User: What surface of the tail terminator protein does this 67-residue minibinder cover?

Target: MTAPTVARVLDALAQHLHDQDVATFQPDGVYPATVTRPAVYFGQLHDKPDTAVSINHYWTDPDTFTTVGSPLMRIQLRWRGDLDPRTVHTLADHAFERLHTQTPGPWPGGLRPQWVQRILVAPIEPDSNGRWMRCDSYEIRLNPGAETP

Starting binder: QRELTKEEFIKELEKEFQDMARHEGVTLTDENLKSLGRKMYKAEYQGGIDEVMADFYELVEEAKRKQ

Co-folded model of the target and the binder:
């Protein structure tokens, strides 16, 4: 029994955001030019659709990374809204309301977060096209019983 | 929740790197923390987080060798 891979955690988080009506996730990464909820990417945002979020893992605590340990990871959610700065705040806050908790329910793919916490909120800045961006950092601890597929 | 200024946010990033270094078993210098904080601030908006984290891990390994 091994700790979940980063890729599995990222997929589960993307699907969870979709299931919670925070974002829209297509596993193949292909979206129409307009979406009703932000499109999910991993790594870099694409130019369209305008509203989007990228999920980026950046650190795993080595002291908790074992086959039976309780993995601790840090992940960035980089949000892009539209020309109205309130849009990006609304998108990021919706995610906060559904993620920040000491008693999270199960995530897709059999993952079991122990807790999820937003640890940092960047000030908003526009991209080169004037669309407002906001980056929130989250810390995720998984239960020791998290399984690989 | 009050929006942080750029300089306040960079200081928070320095604290995050300090915390991650502590979990890695090392202490980084103030000079290195300031450099990482500024690089990560740029990466928040321009991308390149992987490169900043590679720099972080290099500094961590260097610090471990000095222990």
């Amino acid at each position: 029994m091994t700790a979940p891979t980063v890729a599995r955690v990222l997929d589960a988080l993307a699907q969870h955001l979709h299931d919670q009506d925070v974002a829209t996730f297509q596993p193949d990464g292909v979206y129409p030019a307009t979406v009703t909820r932000p499109a999910v990417y991993f790594g870099q945002l694409h130019d369209k659709p305008d509203t989007a979020v990228s999920i980026n893992h950046y650190w795993t605590d080595p002291d908790t990374f074992t086959t039976v340990g309780s993995p601790l990871m840090r992940i960035q959610l980089r949000w892009r809204g539209d020309l109205d700065p309130r849009t990006v705040h609304t998108l990021a806050d919706h995610a906060f309301e559904r993620l920040h908790t000491q008693t999270p329910g199960p995530w897709p793919g059999g993952l079991r977060p122990q807790w999820v916490q937003r640890i940092l909120v960047a000030p908003i800045e526009p991209d080169s096209n004037g669309r407002w961006m906001r980056c929130d950092s989250y810390e995720i601890r998984l239960n020791p019983g998290a399984e690989t597929p | 929740q009050r929006e942080l200024t750029k300089e306040e946010f960079i200081k928070e990033l320095e604290k995050e790197f300090q915390d991650m270094a502590r979990h890695e078993g090392v202490t980084l210098t103030d000079e290195n923390l300031k450099s990482l904080g500024r690089k990560m601030y740029k990466a928040e908006y321009q991308g390149g987080i992987d490169e900043v984290m590679a720099d972080f891990y290099e500094l961590v390994e260097e610090a471990k060798r000095k222990q």

Reply: It covers a face of β-strands and adjoining loops. The target offers aromatic Y58 and W59, a nonpolar stretch from L120 to P123, and polar groups including D61, R74, Q76, R78 and E125. All three binder helices take part. The structures and binding outcomes discussed here are all computed, not measured. Each candidate is built on the best design so far, the incumbent, and compared with it.

User: What does L4→K + I49→V do to the binder?

Reply: This candidate comes out behind in the prediction. Binder L4 only grazes target V121 and P123, and lysine finds no lasting partner. In helix 3, I49 rests against target Q76, while valine also meets N56 and Y58. The binder sits differently, however, so those additions need not mean a better fit.

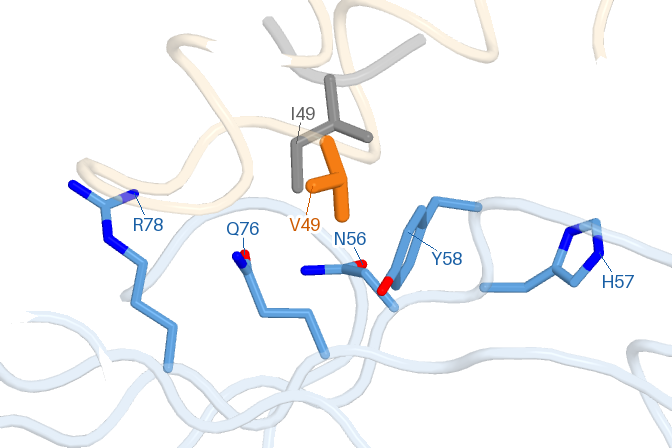
I49→V near target N56, Y58 and Q76, with the old side chain gray, the new one orange and target residues blue. Throughout, dashed lines are the polar contacts of just the one model drawn; the discussion ignores those that don't recur across predictions.

User: What about E12→L + E24→Y?

Reply: The pair is predicted to stabilize the complex and becomes the incumbent. Both helix 1 positions keep their partners: 12 lies against target L120, and 24 hydrogen-bonds to target W59 while touching P62. Binder H23 also gains target P62, and binder I49 gains target Y58. Leucine and tyrosine plausibly suit these nonpolar neighbors better than charged glutamates, though their contributions cannot be separated.

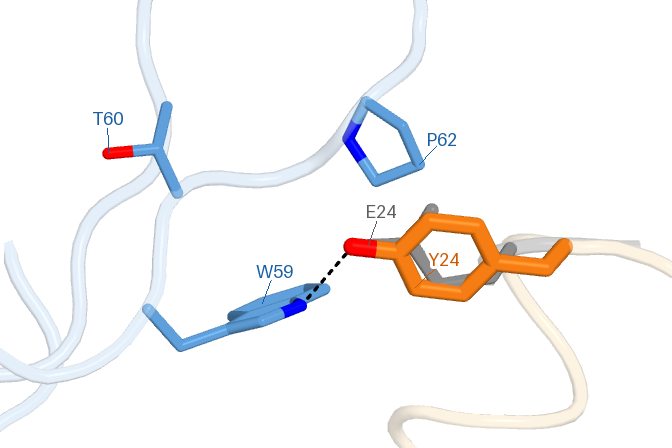
E24→Y beside target W59, T60 and P62.

User: How does L12→M + M53→F fare?

Reply: It is predicted to be very damaging. Methionine at 12 still meets target L120, and phenylalanine in helix 3 still meets target Y58 and W59. Elsewhere, binder Y24 loses its hydrogen bond to target W59, while binder M20 and I49 leave target R74 and Q76, respectively. A rigid ring replacing flexible M53 may push its neighbors out of place.

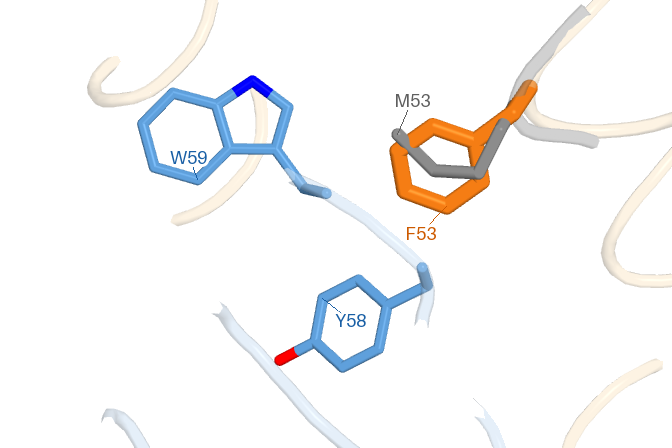
M53→F with target Y58 and W59.

User: And F9→W + M20→I?

Reply: That candidate falls far behind in the prediction. In the incumbent's helix 1, F9 spans target L120 through P123, and M20 lies against target Y58, W59 and R74. The candidate cannot be placed reliably, so its contacts are unknown. A larger ring or a β-branched side chain could fit these sites poorly.

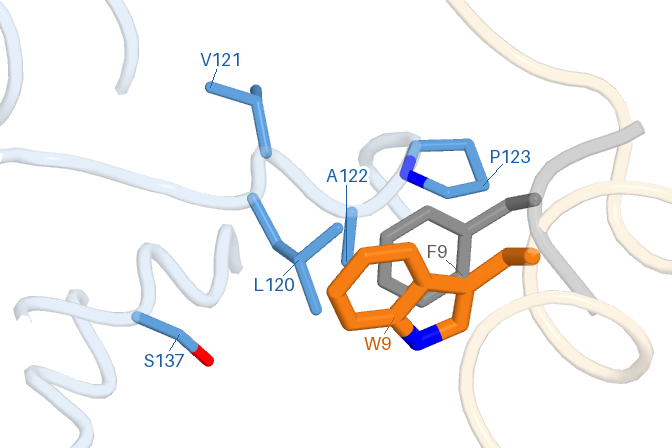
F9→W beside target L120, V121, A122 and P123.

User: What happens with E3→W + A43→D?

Reply: Together they are predicted to destabilize the complex severely. Binder loop residue E3 normally touches target P123 and hydrogen-bonds to the I124 backbone, while the backbone of binder A43 bonds to target R78. No dependable arrangement emerges afterward. Tryptophan cannot accept a hydrogen bond as glutamate does, and aspartate may weaken helix 2, but either explanation is conjecture.

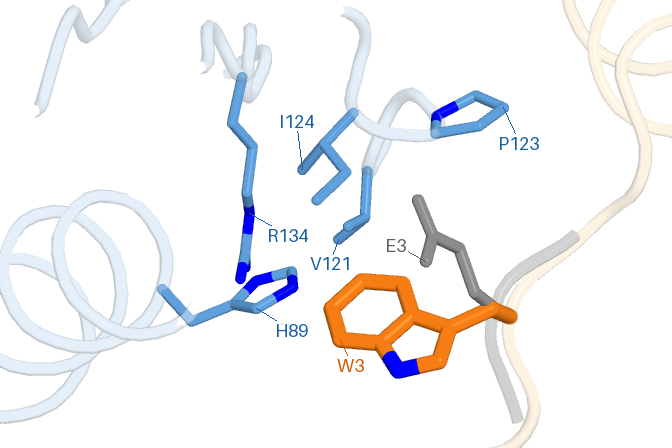
E3→W with target H89, P123 and I124.

User: What does Y24→F + Y57→V give?

Reply: The predicted effect is very harmful. Phenylalanine lacks the hydroxyl available to binder Y24 for bonding to target W59, and valine removes the helix 3 ring that leans on that same tryptophan. Both substitutions may loosen the hold on it, although the candidate's position is too uncertain to tell.

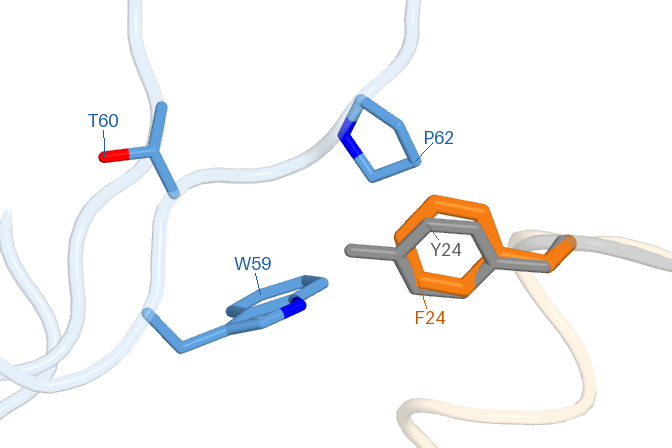
Y24→F near target W59 and P62, with the variant laid onto the earlier design's pose.

User: How about E16→D + E44→Q?

Reply: This pair comes out ahead in the prediction, and both substitutions carry forward. In helix 1, the shorter aspartate keeps the salt bridge to target R74 and contact with L120, but gives up the hydrogen bond to Y58. In helix 2, glutamine loses hydrogen bonds to target Q76 and R78, keeps C135 and adds A122. A neutral amide may sit more comfortably beside those nonpolar residues, though neither substitution is tested alone.

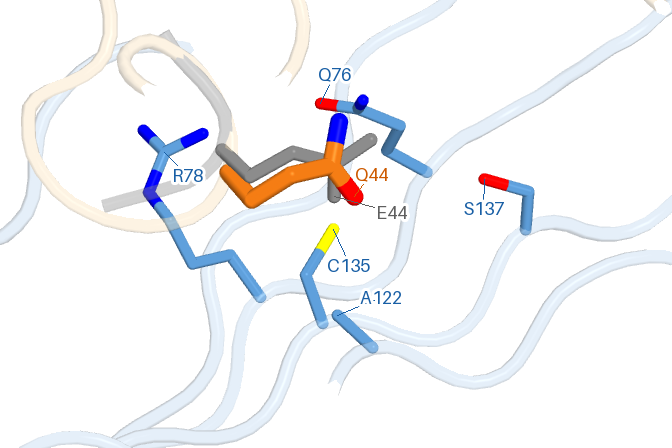
E44→Q among target Q76, R78, A122 and C135.

User: What follows from M20→F + I49→V?

Reply: A large destabilization is predicted. The incumbent's M20 fits against target Y58, W59 and R74, and its I49 against target Y58 and Q76. The candidate has no trustworthy placement. Phenylalanine may be unable to follow methionine's flexible path, while valine offers less surface for packing.

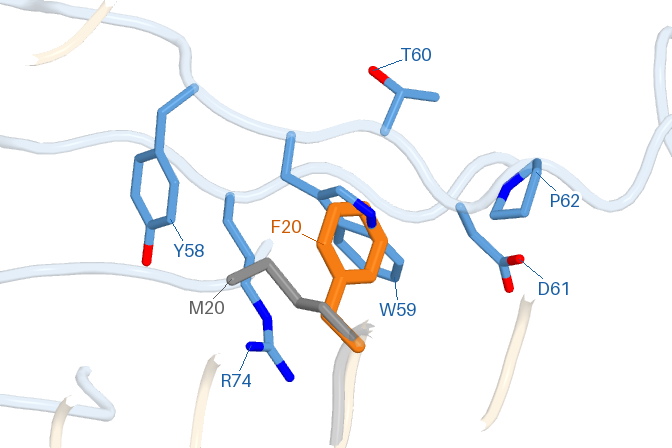
M20→F near target Y58, W59 and R74, with the variant superimposed on the earlier design's pose.

User: And Y24→F + Y45→E?

Reply: These are predicted to be highly damaging. Binder Y24 hydrogen-bonds to target W59, and binder Y45, in helix 2, bonds to the target P123 backbone and lies against E125. The new contacts cannot be established. Losing the hydroxyl at 24 could matter, as could bringing a negative charge toward target E125.

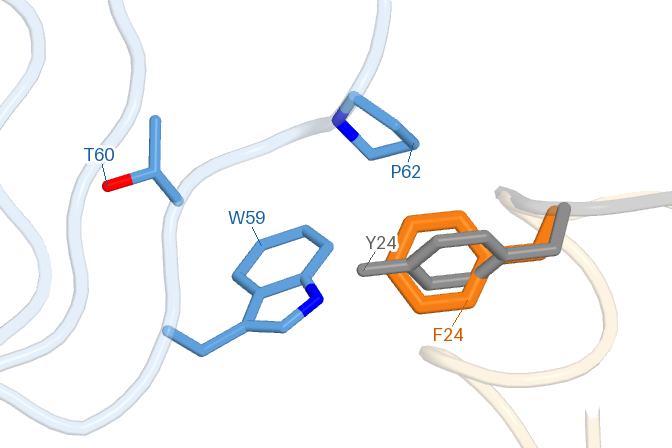
Y24→F beside target W59, T60 and P62, with the variant overlaid on the earlier design's pose.

User: What is the result of F9→L + Y45→R?

Reply: It lands far behind in the prediction. Leucine keeps target L120 and A122 but misses V121 and P123. Arginine forms a salt bridge with target E125 while giving up P123. Binder Q44 also leaves target A122, and binder Y57 leaves target W59. The new charge pair apparently cannot make up for the thinner packing.

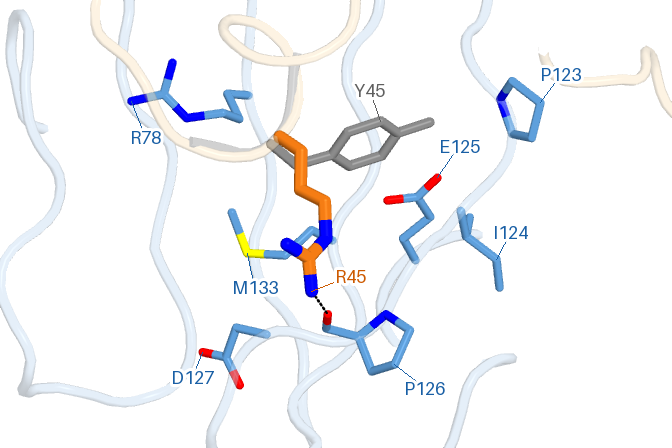
Y45→R with target P123, I124 and E125.

User: How does M20→Q + Y45→M compare?

Reply: It is predicted to be very harmful, and no reliable bound structure results. Glutamine puts a polar amide where binder M20 meets target Y58 and W59, and methionine at 45 lacks tyrosine's hydroxyl for bonding to the target P123 backbone. Either change might contribute.

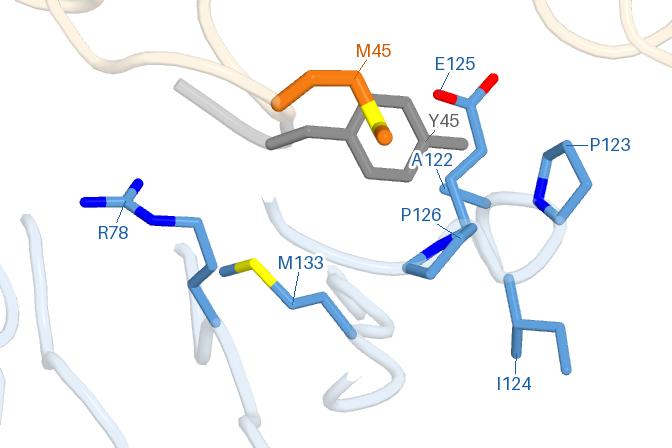
Y45→M near target P123 and E125, with the variant laid onto the earlier design's pose.

User: What about E3→Y + Q44→W?

Reply: This candidate comes out behind in the prediction. Binder residue 3 trades target P123 and the I124 backbone bond for H89. Tryptophan at 44 leaves target A122 but spreads across Y58, Q76, L120, C135 and S137, adding hydrogen bonds, while binder I49 loses target Q76. The big ring may displace a useful neighbor, or the loss at position 3 may outweigh its gains.

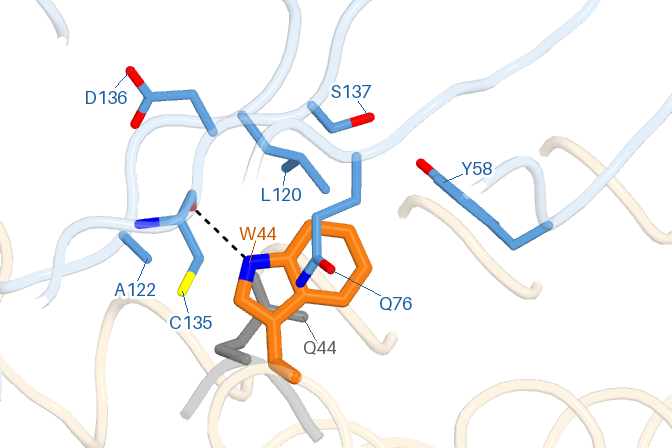
Q44→W among target Y58, Q76, L120 and C135.

User: What does H23→R + G47→H do?

Reply: The combination is predicted to be advantageous and becomes the incumbent. In helix 1, arginine replaces a hydrogen bond to target D61 with a salt bridge, staying against W59 and P62. In the binder's loop, histidine rests on target G43 and Q44, a patch glycine hardly reaches. Charge pairing and added coverage may together outweigh what is lost: binder L12 against target L120, binder M20 against target Y58, and binder D19's salt bridge to target R74.

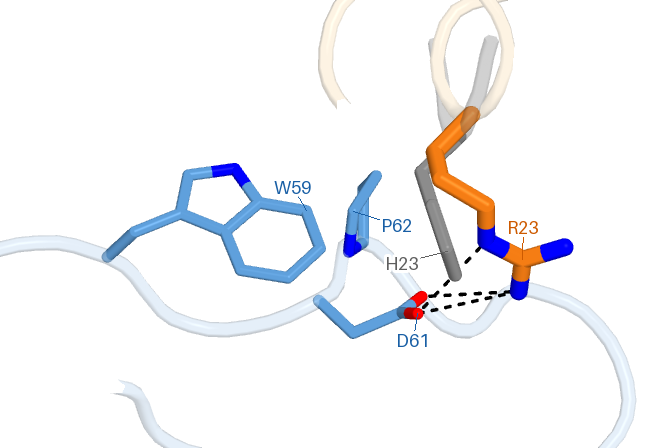
H23→R beside target W59, D61 and P62.

User: And D16→Q + Y45→T?

Reply: They are predicted to be tolerated, with essentially no change, so the incumbent stays. Glutamine exchanges the salt bridge to target R74 for hydrogen bonds to Y58 and R74. Threonine leaves target P123 and E125 for the target's Q44, and binder L12 regains target L120. Neither the charge at 16 nor the ring at 45 seems indispensable here.

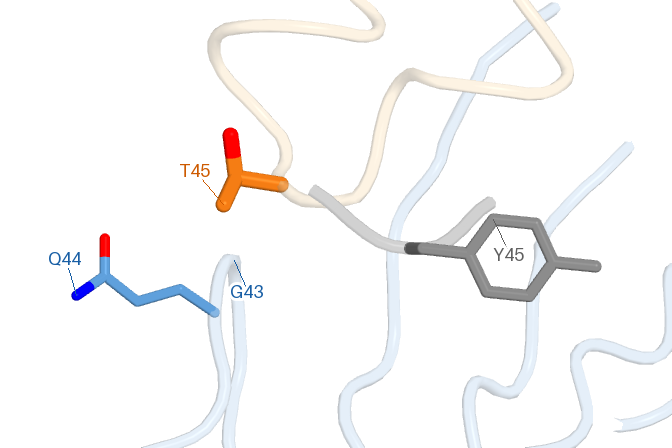
Y45→T near target G43 and Q44, with the old binder laid onto the new pose.

User: How does R23→H + Y45→T turn out?

Reply: It comes out about level in the prediction and is not carried forward. Histidine returns to a hydrogen bond with target D61, and threonine again moves to the target's Q44. Binder D16 gains a hydrogen bond to target Y58. Either kind of partner for D61 appears workable, although the substitutions could offset each other.

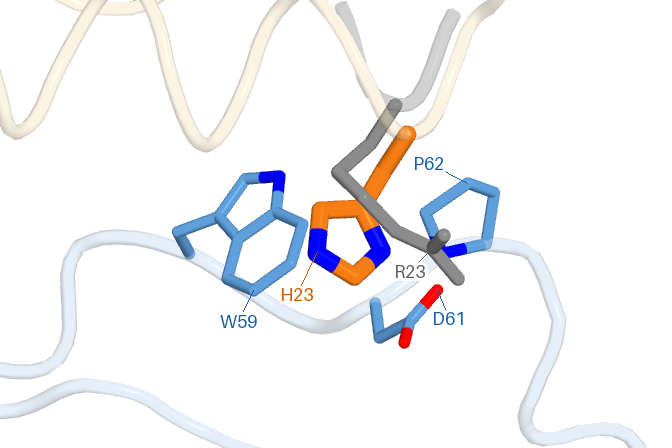
R23→H with target W59, D61 and P62.

User: What happens with Y24→E + H47→G?

Reply: Restoring these starting residues is predicted to destabilize the complex. Glutamate keeps the hydrogen bond to target W59 and contact with P62, but glycine loses target G43 and Q44, merely brushing R78. Binder R23 also slips off target P62. Some earlier helix 1 contacts return, yet one or both rings seem to be worth more.

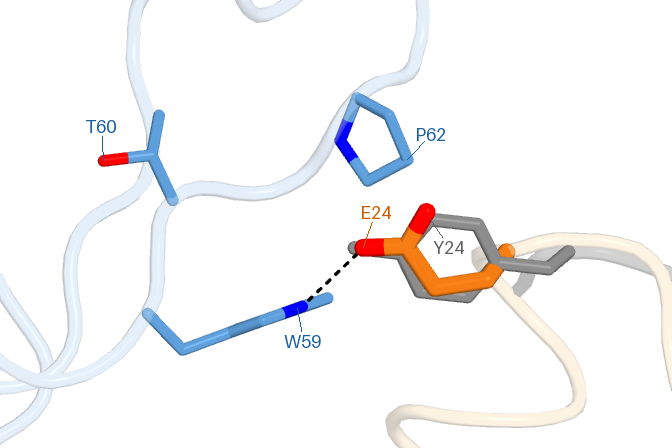
Y24→E beside target W59, T60 and P62.

User: What about M20→Y + H47→Y?

Reply: This pair is predicted to be harmful. Tyrosine at 20 keeps target W59 and R74 and adds a hydrogen bond to R74, while tyrosine at 47 keeps target G43 and Q44. However, binder R23 loses target P62 and binder Y57 loses target W59, suggesting that the extra bulk disturbs nearby packing.

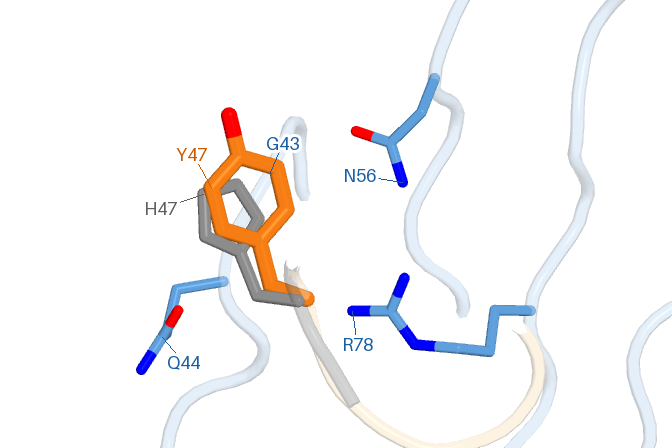
H47→Y with target G43, Q44, N56 and R78.

User: How does F9→L + F56→E fare?

Reply: It trails far behind in the prediction, with no credible placement on the target. Leucine removes the binder ring covering target L120 through P123. Binder F56 only skims target W59, so any cost of glutamate there might arise from unsettling helix 3.

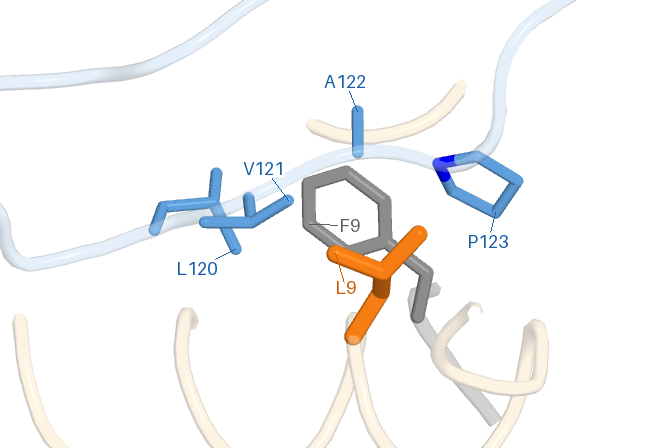
F9→L beside target L120, V121, A122 and P123.

User: And F9→I + M20→K?

Reply: Those substitutions are predicted to be severely damaging. Isoleucine lacks the flat face that binder F9 presents to target L120 through P123, and lysine brings positive charge to where binder M20 touches target W59 and R74. Poor fit and repulsion are plausible, but the modelled complex is too uncertain to show either.

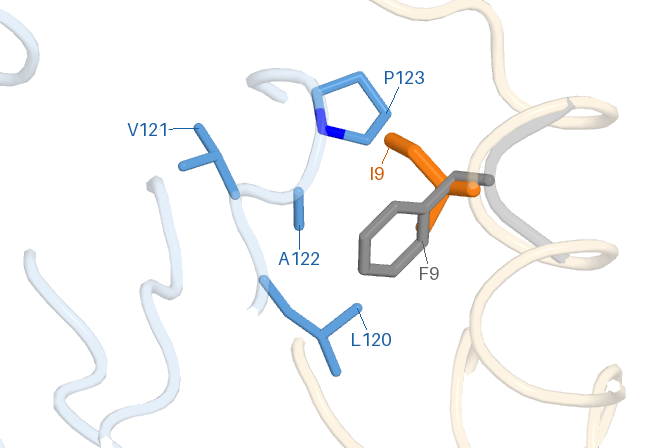
F9→I near target L120 through P123, with the variant overlaid on the earlier design's pose.

User: Which design is best overall?

Reply: The incumbent carrying E12→L + E16→D + H23→R + E24→Y + E44→Q + G47→H. It comes out far ahead of the start in the prediction, and its interface is modelled with confidence.

Final binder: QRELTKEEFIKLLEKDFQDMARRYGVTLTDENLKSLGRKMYKAQYQHGIDEVMADFYELVEEAKRKQ

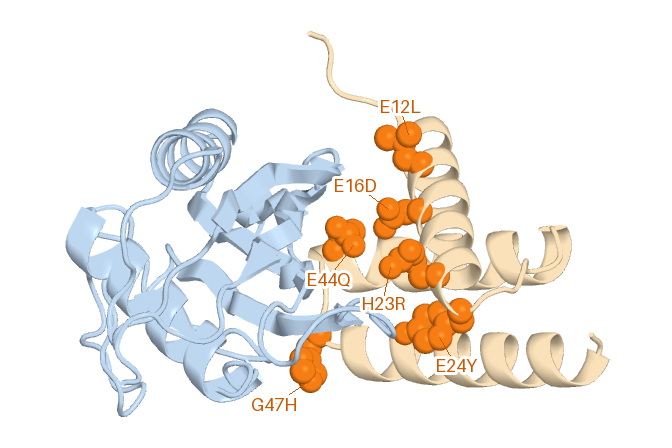
The whole final complex, with the target pale blue, the binder pale orange and side chains that differ from the start as orange spheres.

User: What does this target want from a binder?

Reply: The predictions favor close nonpolar packing bordered by matched polar groups, though paired substitutions make each position's preference an inference. Binder F9 against target L120 through P123, and flexible binder M20 against target W59 and R74, appear central: every candidate replacing either falls behind. Around target W59, the predictions favor binder M53, Y57 and a tyrosine at 24, which supplies both a ring and a hydrogen bond.

They also favor binder arginine or histidine at 23 for target D61, aspartate or glutamine at 16 for target R74, and glutamate at 3 for the target I124 backbone. A neutral glutamine at binder 44 seems to suit target A122 and C135, and histidine at binder 47 the target's G43 and Q44. Binder L12 comes with a predicted gain but has no steady target contact in the final design, and position 45 can accept threonine.

The predictions argue against resizing binder F9, putting branched, aromatic or polar residues at 20, removing the hydrogen-bonding group at 24, and adding bulk at 44 or 53. An extra contact seems to offer little when the packing around it gives way.